# Replacements in a nanobody directed at a Gilvibacter C40 family peptidase

The target, a C40 family peptidase from Gilvibacter: MKKYYLLPLLLLMIACGSKQNTRTSRTTKTTTRTTSSATNSNAKAEQIISYAKSFEGVKYRYGGTSRSGMDCSGLIFTAFKQAGFQLPRVSRDMATRGKAISLSQINPGDLLFFQTNKSRNVINHVGLIVSNSGGEISFIHATTSRGVIVSKLTENYWRSAFVGARRVL

The starting nanobody (both chains are numbered sequentially): QVQLVESGGGLVQAGGSLRLSCAASRSVDSVDPDGWYRQAPGKQRELVADILIGNSLNYADSVKGRFTIARDNAKNTAYLQMNSLKPEDTAVYYCNAKDYAVIARDLWGQGTQVTVSS

The predicted pose of the binder on its target:
Amino acid sequence: MKKYYLLPLLLLMIACGSKQNTRTSRTTKTTTRTTSSATNSNAKAEQIISYAKSFEGVKYRYGGTSRSGMDCSGLIFTAFKQAGFQLPRVSRDMATRGKAISLSQINPGDLLFFQTNKSRNVINHVGLIVSNSGGEISFIHATTSRGVIVSKLTENYWRSAFVGARRVL
Amino acid sequence: QVQLVESGGGLVQAGGSLRLSCAASRSVDSVDPDGWYRQAPGKQRELVADILIGNSLNYADSVKGRFTIARDNAKNTAYLQMNSLKPEDTAVYYCNAKDYAVIARDLWGQGTQVTVSS
Repeated sequence: MKKYYLLPLLLLMIACGSKQNTRTSRTTKTTTRTTSSATNSNAKAEQIISYAKSFEGVKYRYGGTSRSGMDCSGLIFTAFKQAGFQLPRVSRDMATRGKAISLSQINPGDLLFFQTNKSRNVINHVGLIVSNSGGEISFIHATTSRGVIVSKLTENYWRSAFVGARRVL
Repeated sequence: QVQLVESGGGLVQAGGSLRLSCAASRSVDSVDPDGWYRQAPGKQRELVADILIGNSLNYADSVKGRFTIARDNAKNTAYLQMNSLKPEDTAVYYCNAKDYAVIARDLWGQGTQVTVSS
């Protein structure tokens, strides 16, 4: 029986470390409040998630931040920017922002970080949590073979590559 | 800086029960106590039970049906309920957690002795 699966490893060989000059948006609004943060953060998370989901099916493009193509951190960067949050462009730099959160404490809108090359000690992939139903965590991310998709963290590949979560909202 | 603290070990007769607890030394949102290992004298450390991503539970064959792992997320505390204890369960029991403050790394407790007399 011949079973040549398309290599999911190709998805994982491509680093999402593209650099892109941050252009100042004319509609930038920096509003952060601790006292009403929970309600405001939920609304911001929903906005970011909804916008990120509008890119489902967009093809992968190294350095991309648009519907003509996106890389993993480009998707996250673009979705947060739409909501007025400026993140670093590179996934490993994103992983230094906000508060580290364990999987028992995560919420939709939190970021998941991955190392897809086990022989290297570097974060090279990022996704945005879209739901958590009884421990079944789903996240949206840009992949090289399937573009922007929603995946489950319990999938063996992503489970074994997972290395950390951050709350930036 | 964060340490895992085990408690609940001791001496018990065969057929008895013990409940082990493991908590972080201070409240930290990046640490989940989620595993128990044991090491008998002259043997390598072995997995007893852990809580996997997705909240499914995993047990060594030797303890299935006798031991139960649980976590109280509000207290960030893991428990190991040990029933129908046997002399071969005698070991030092270690709590394990992942620390996500950087790239995930293992944290280990100091261990608690469990001794099961026949």

Every structure and effect reported here comes from computational prediction rather than measurement.

## L52K/A104K

The first mutant alters two loops of the starting nanobody, which serves as the initial baseline. L52, in CDR2, has no consistent contact with the target, while A104, in CDR3, rests against target V163 and shares a backbone hydrogen bond with it. Introducing L52K/A104K is predicted to raise binding, and this mutant becomes the baseline.

K104 still lies against V163 but lacks the hydrogen bond, and K52 sits near the like-charged target R159. These contacts do not explain the gain, and neither replacement can be credited alone.

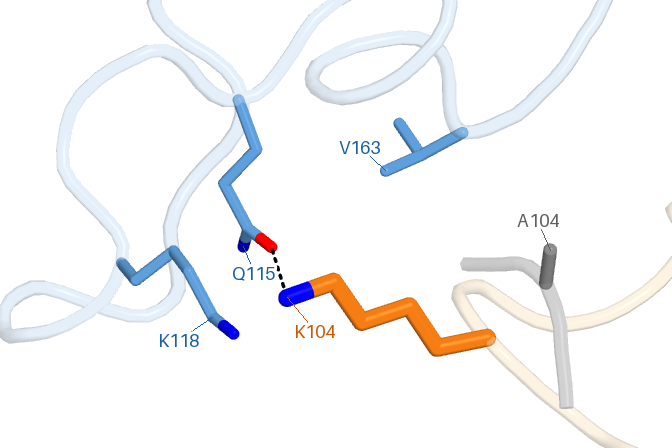
A104K beside target Q115, K118 and V163, with the old side chain in gray, the new one in orange and target residues in blue. Throughout, dashed lines are the polar contacts of just the one model drawn; the description keeps to bonds found in a majority of the models.

## D32E/I103L

D32, in CDR1, hydrogen-bonds to target S102 and S104 and to the backbone of L103 and S104. Binder I103, in CDR3, touches target I123 and V163. The modelled interface after D32E/I103L is plausibly less stable, so the baseline stands.

E32 keeps the backbone bonds and the bond to S102 but loses the one to the S104 side chain. The new leucine retains the isoleucine's contacts and adds target N121, while binder Y100 reaches V163. Glutamate may be too long for this site, although the leucine could share the blame.

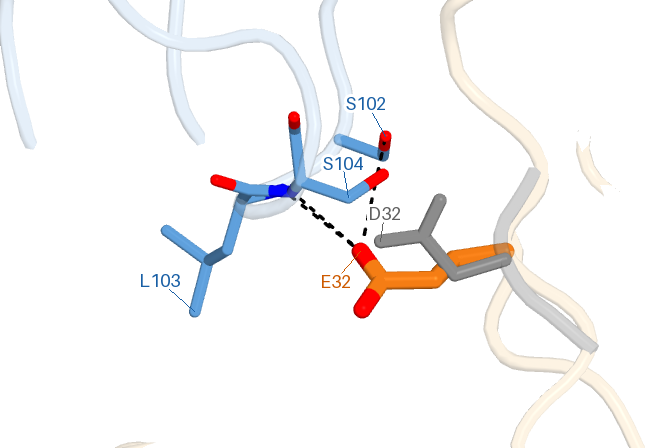
D32E with target S102, L103 and S104.

## D32N

This mutant changes only D32, exchanging the carboxylate that bonds to the target's S102–S104 loop for an amide of similar size. The predicted effect is to weaken binding greatly, and aspartate is retained.

The mutant cannot be placed on the target with confidence. Asparagine removes the charge and turns an acceptor into a donor, which probably suits the loop's hydroxyls and backbone NH groups poorly.

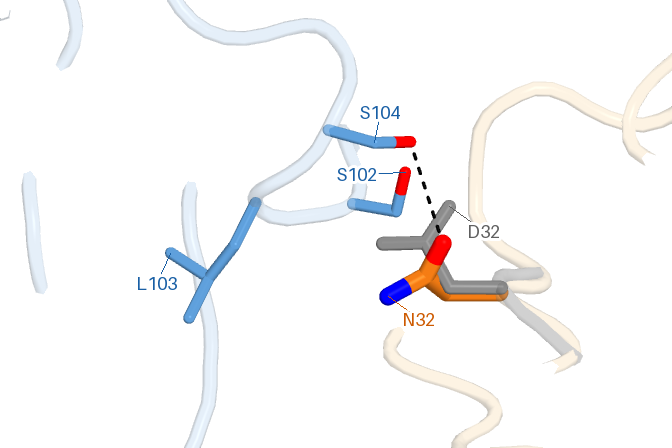
D32N with target S102, L103 and S104.

## V31Y/N55Y

V31, in CDR1, only grazes target S102, and N55, in CDR2, only grazes target G134 and G135. Introducing V31Y/N55Y is expected to lower binding, and neither tyrosine is kept.

Y55 settles against both glycines, but Y31 remains marginal and binder K104 loses its contact with target V163. Added bulk at these edges may shift the nanobody at the expense of CDR3.

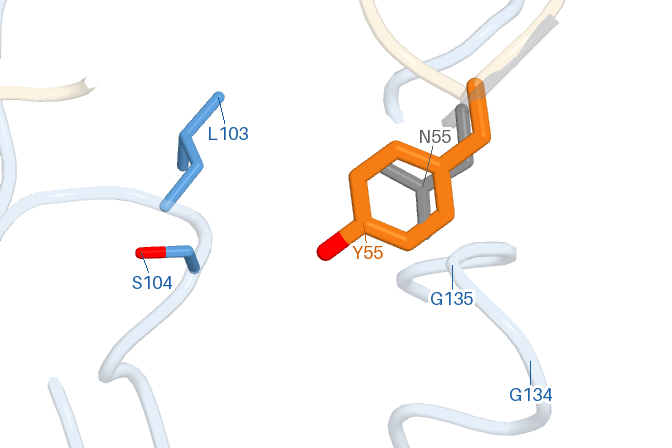
N55Y with target L103, S104, G134 and G135.

## Y100R

Y100, in CDR3, lies against target S102 and F162. The interface after Y100R is predicted to be less stable, so tyrosine stays.

R100 touches F162 and G164 but not S102. Binder framework residue N73 gains contact with target S104, while K104 leaves V163. A flexible, charged chain probably fills the space between S102 and F162 less well than an aromatic ring.

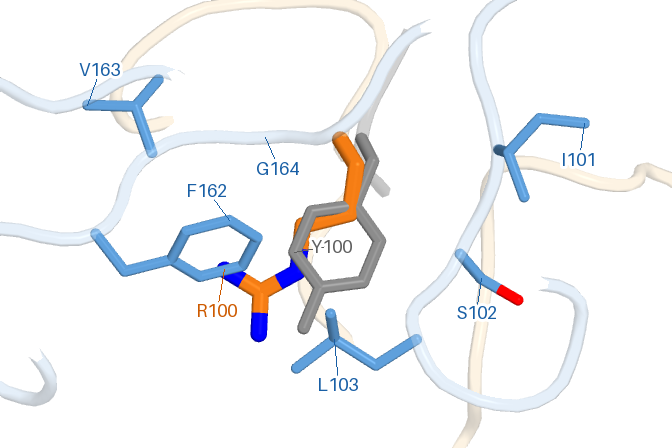
Y100R with target I101 to L103 and F162 to G164.

## S30T

S30, in CDR1, rests on target A100, and threonine adds a methyl group there. In the prediction, this leaves binding about as it is, and the baseline is unchanged.

T30 likewise touches only A100, so the extra methyl appears to be tolerated without finding a new partner.

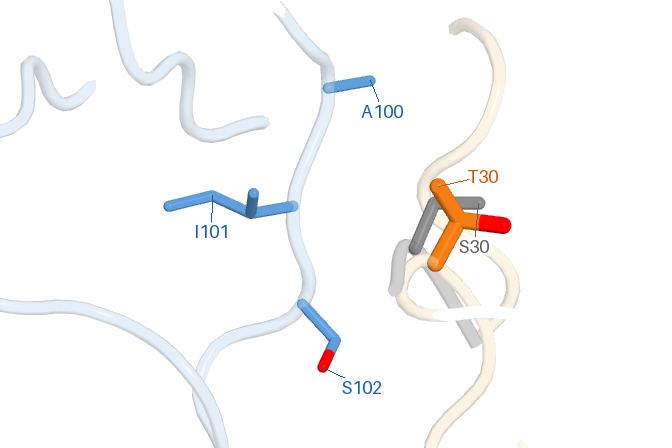
S30T with target A100, I101 and S102.

## G54H/K104M

G54, in CDR2, lightly brushes target G134, G135 and T154, while binder K104 contacts target V163. Introducing G54H/K104M is predicted to lower binding sharply, and the pair is discarded.

H54 presses against T154, and M104 both touches V163 and restores the backbone hydrogen bond to it. Neither contact is obviously harmful. The histidine may crowd a place suited to glycine, but this mutant cannot separate the two effects.

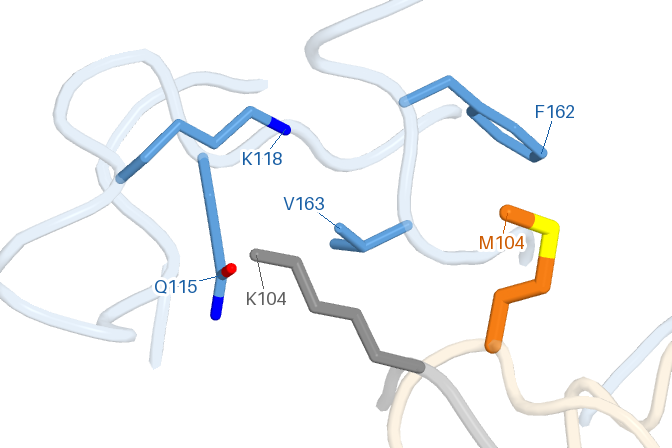
K104M with target Q115, K118, F162 and V163.

## K104V

Here K104 alone, still lying against target V163, gives way to a short, branched side chain. The computed interface after K104V is plausibly as stable as before, and lysine remains in the baseline.

V104 keeps the contact and forms the backbone hydrogen bond with V163. Lysine's charge and length therefore seem dispensable. This also casts suspicion on histidine in the preceding mutant, without clearing methionine.

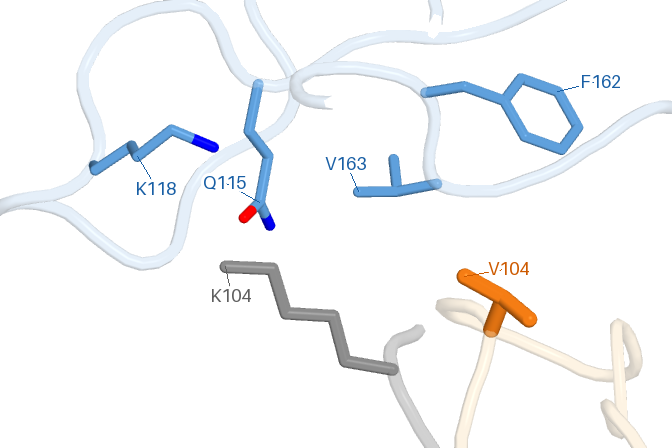
K104V with target Q115, K118, F162 and V163.

## V31L/G54D

Both binder residues are peripheral, V31 skimming target S102 and G54 skimming G134, G135 and T154. The expected effect of V31L/G54D is to weaken binding, so neither replacement is carried forward.

L31 is no more engaged than valine, and D54 retains only a faint contact with T154. Bringing a carboxylate near the target without a bonding partner may be costly, though the leucine could also contribute.

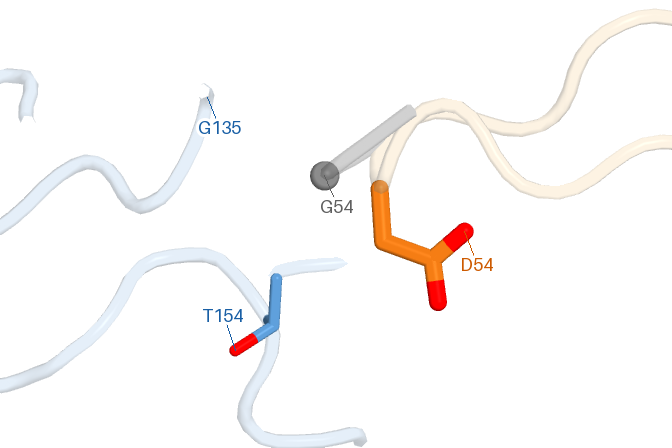
G54D with target G135 and T154.

## Y100T

This mutant replaces the ring of binder Y100, which spans target S102 and F162, with a small polar side chain. Introducing Y100T is predicted to lower binding severely, and tyrosine again stays.

No reliable bound arrangement emerges. Threonine is probably too short to bridge these residues. Together with the smaller loss for arginine, this suggests that both size and aromatic character matter.

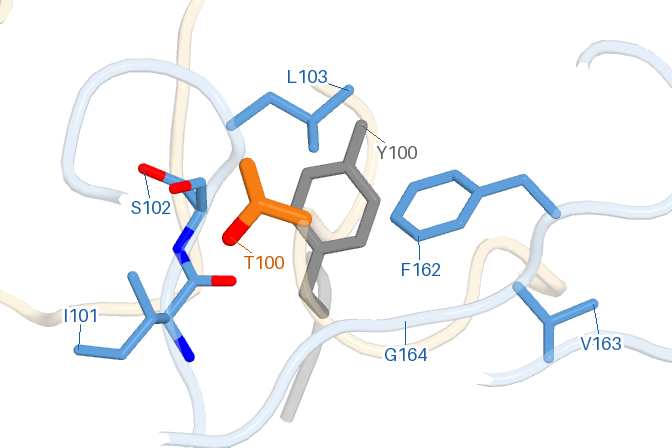
Y100T laid onto the baseline pose, with target I101 to L103 and F162 to G164.

## D32Q

Glutamine, longer and neutral, now replaces binder D32 in its hydrogen bonds with target S102, L103 and S104. The modelled interface after D32Q is far less stable, and the baseline holds.

As with asparagine, the nanobody finds no dependable position. Both amides fare much worse than the glutamate-containing mutant, implying that the carboxylate matters more than exact length.

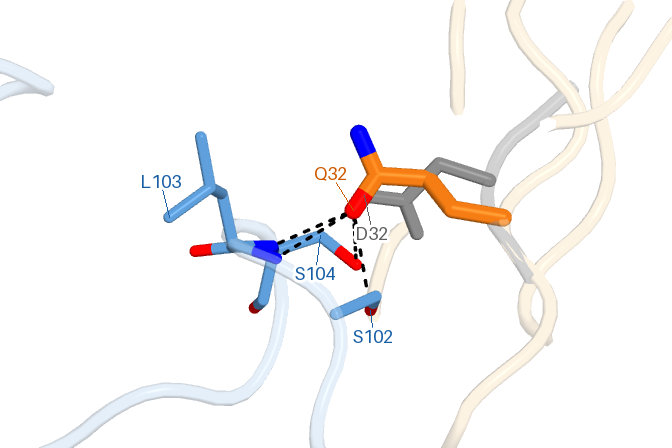
D32Q with target S102, L103 and S104.

## G54P

Binder G54, at the fringe of target G134, G135 and T154, is changed by itself to proline. This is predicted to weaken binding, and glycine is retained.

P54 nestles against target L103, G135 and I137. Elsewhere, binder Y100 gains V163, while K104 trades its V163 contact for a hydrogen bond to target N121. Despite the new contacts, CDR2 may need glycine's small size or backbone freedom, which would also fit the histidine and aspartate mutants.

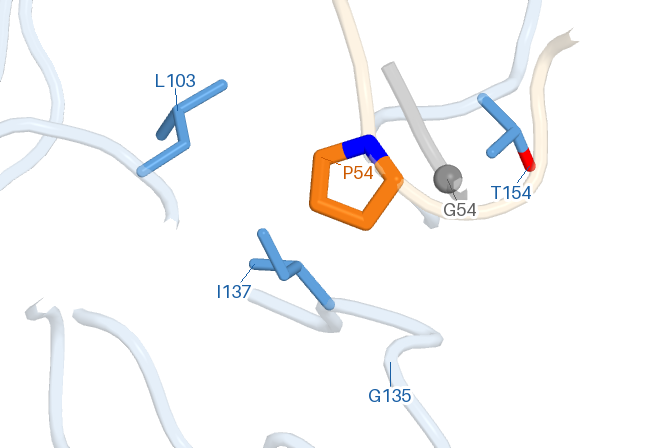
G54P with target L103, G135, I137 and T154.

## S30P

Proline next replaces binder S30, whose only target contact is A100. Introducing S30P is expected to raise binding, and this mutant becomes the baseline.

P30 lies along target A100, I101 and S102. Its neighbour, binder D29, loses a salt bridge with target K99 and its backbone hydrogen bonds with S102. The broader packing, perhaps with a stiffer CDR1, apparently outweighs these losses. Threonine, which has no ring and touches only A100, offers no such gain.

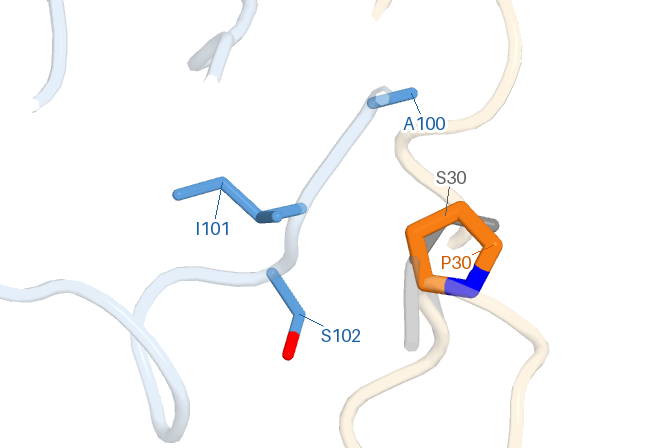
S30P with target A100, I101 and S102.

## K52L/G54D

In CDR2 of the proline-containing baseline, K52 just reaches target R159, and G54 brushes G134, G135 and T154. The predicted interface after K52L/G54D is plausibly less stable, so both replacements are dropped.

L52 has no lasting target contact, and D54 makes the same slight contacts as glycine, so the contacts explain little. Aspartate appears in two unfavorable mutants and is a reasonable suspect, but losing the lysine may also matter.

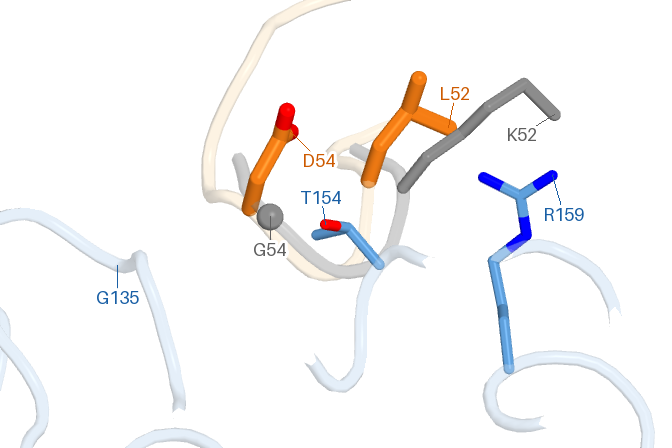
K52L/G54D with target G135, T154 and R159.

## I53H

I53, in CDR2, fits against target L103, L153 and R159. The computed effect of I53H is to weaken binding greatly, and isoleucine is kept.

H53 preserves those contacts and adds T154. A flat, polar imidazole is probably a poor match for the two leucines, however much surface it touches.

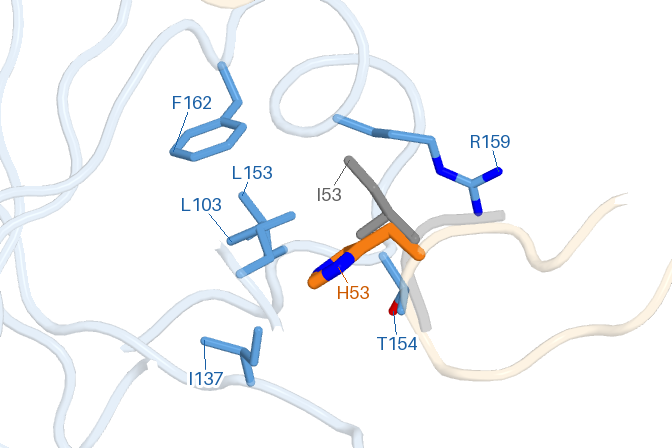
I53H with target L103, I137, L153, T154, R159 and F162.

## The resulting design

The best design overall carries S30P/L52K/A104K: QVQLVESGGGLVQAGGSLRLSCAASRSVDPVDPDGWYRQAPGKQRELVADIKIGNSLNYADSVKGRFTIARDNAKNTAYLQMNSLKPEDTAVYYCNAKDYAVIKRDLWGQGTQVTVSS

It is predicted to bind far better than the starting nanobody, with moderate confidence in the modelled interface. In this complex, binder K104 touches target V163 and hydrogen-bonds to the backbone of F162 and V163. Binder N55 bonds to the backbone of target G134, and framework N73 rests on target S104.

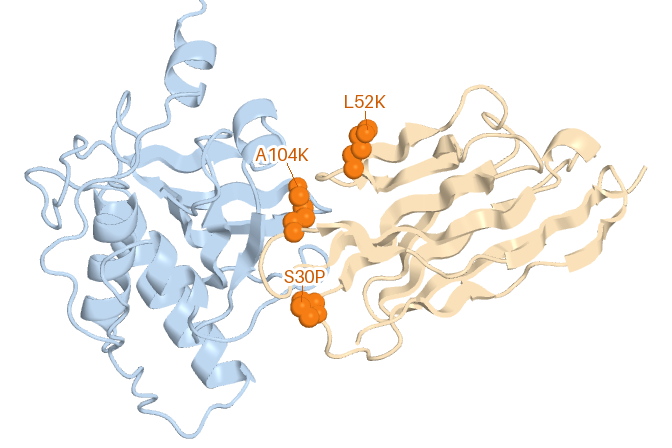
The whole final complex, with the target in pale blue, the binder in pale orange and side chains that differ from the start as orange spheres.

## What the target wants from a binder

The predictions favor a carboxylate at binder position 32, preferably aspartate, to accept hydrogen bonds from the target's S102–S104 loop. They favor hydrophobic isoleucine at 53 against target L103 and L153, a large aromatic residue at 100 between target S102 and F162, and proline at 30 along target A100–S102. Binder positions 103 and 104 cover target V163, with lysine and valine about equally acceptable at 104. Lysine at 52 belongs to a favorable pair, but its own contribution is unresolved.

The predictions argue against amides at 32, histidine at 53, threonine or arginine at 100, and replacing glycine at 54. Larger residues at 31 and 55 also appear unhelpful, though they are tested only in pairs. Across these mutants, additional contacts are a poorer guide to predicted binding than a chemical match with the target surface.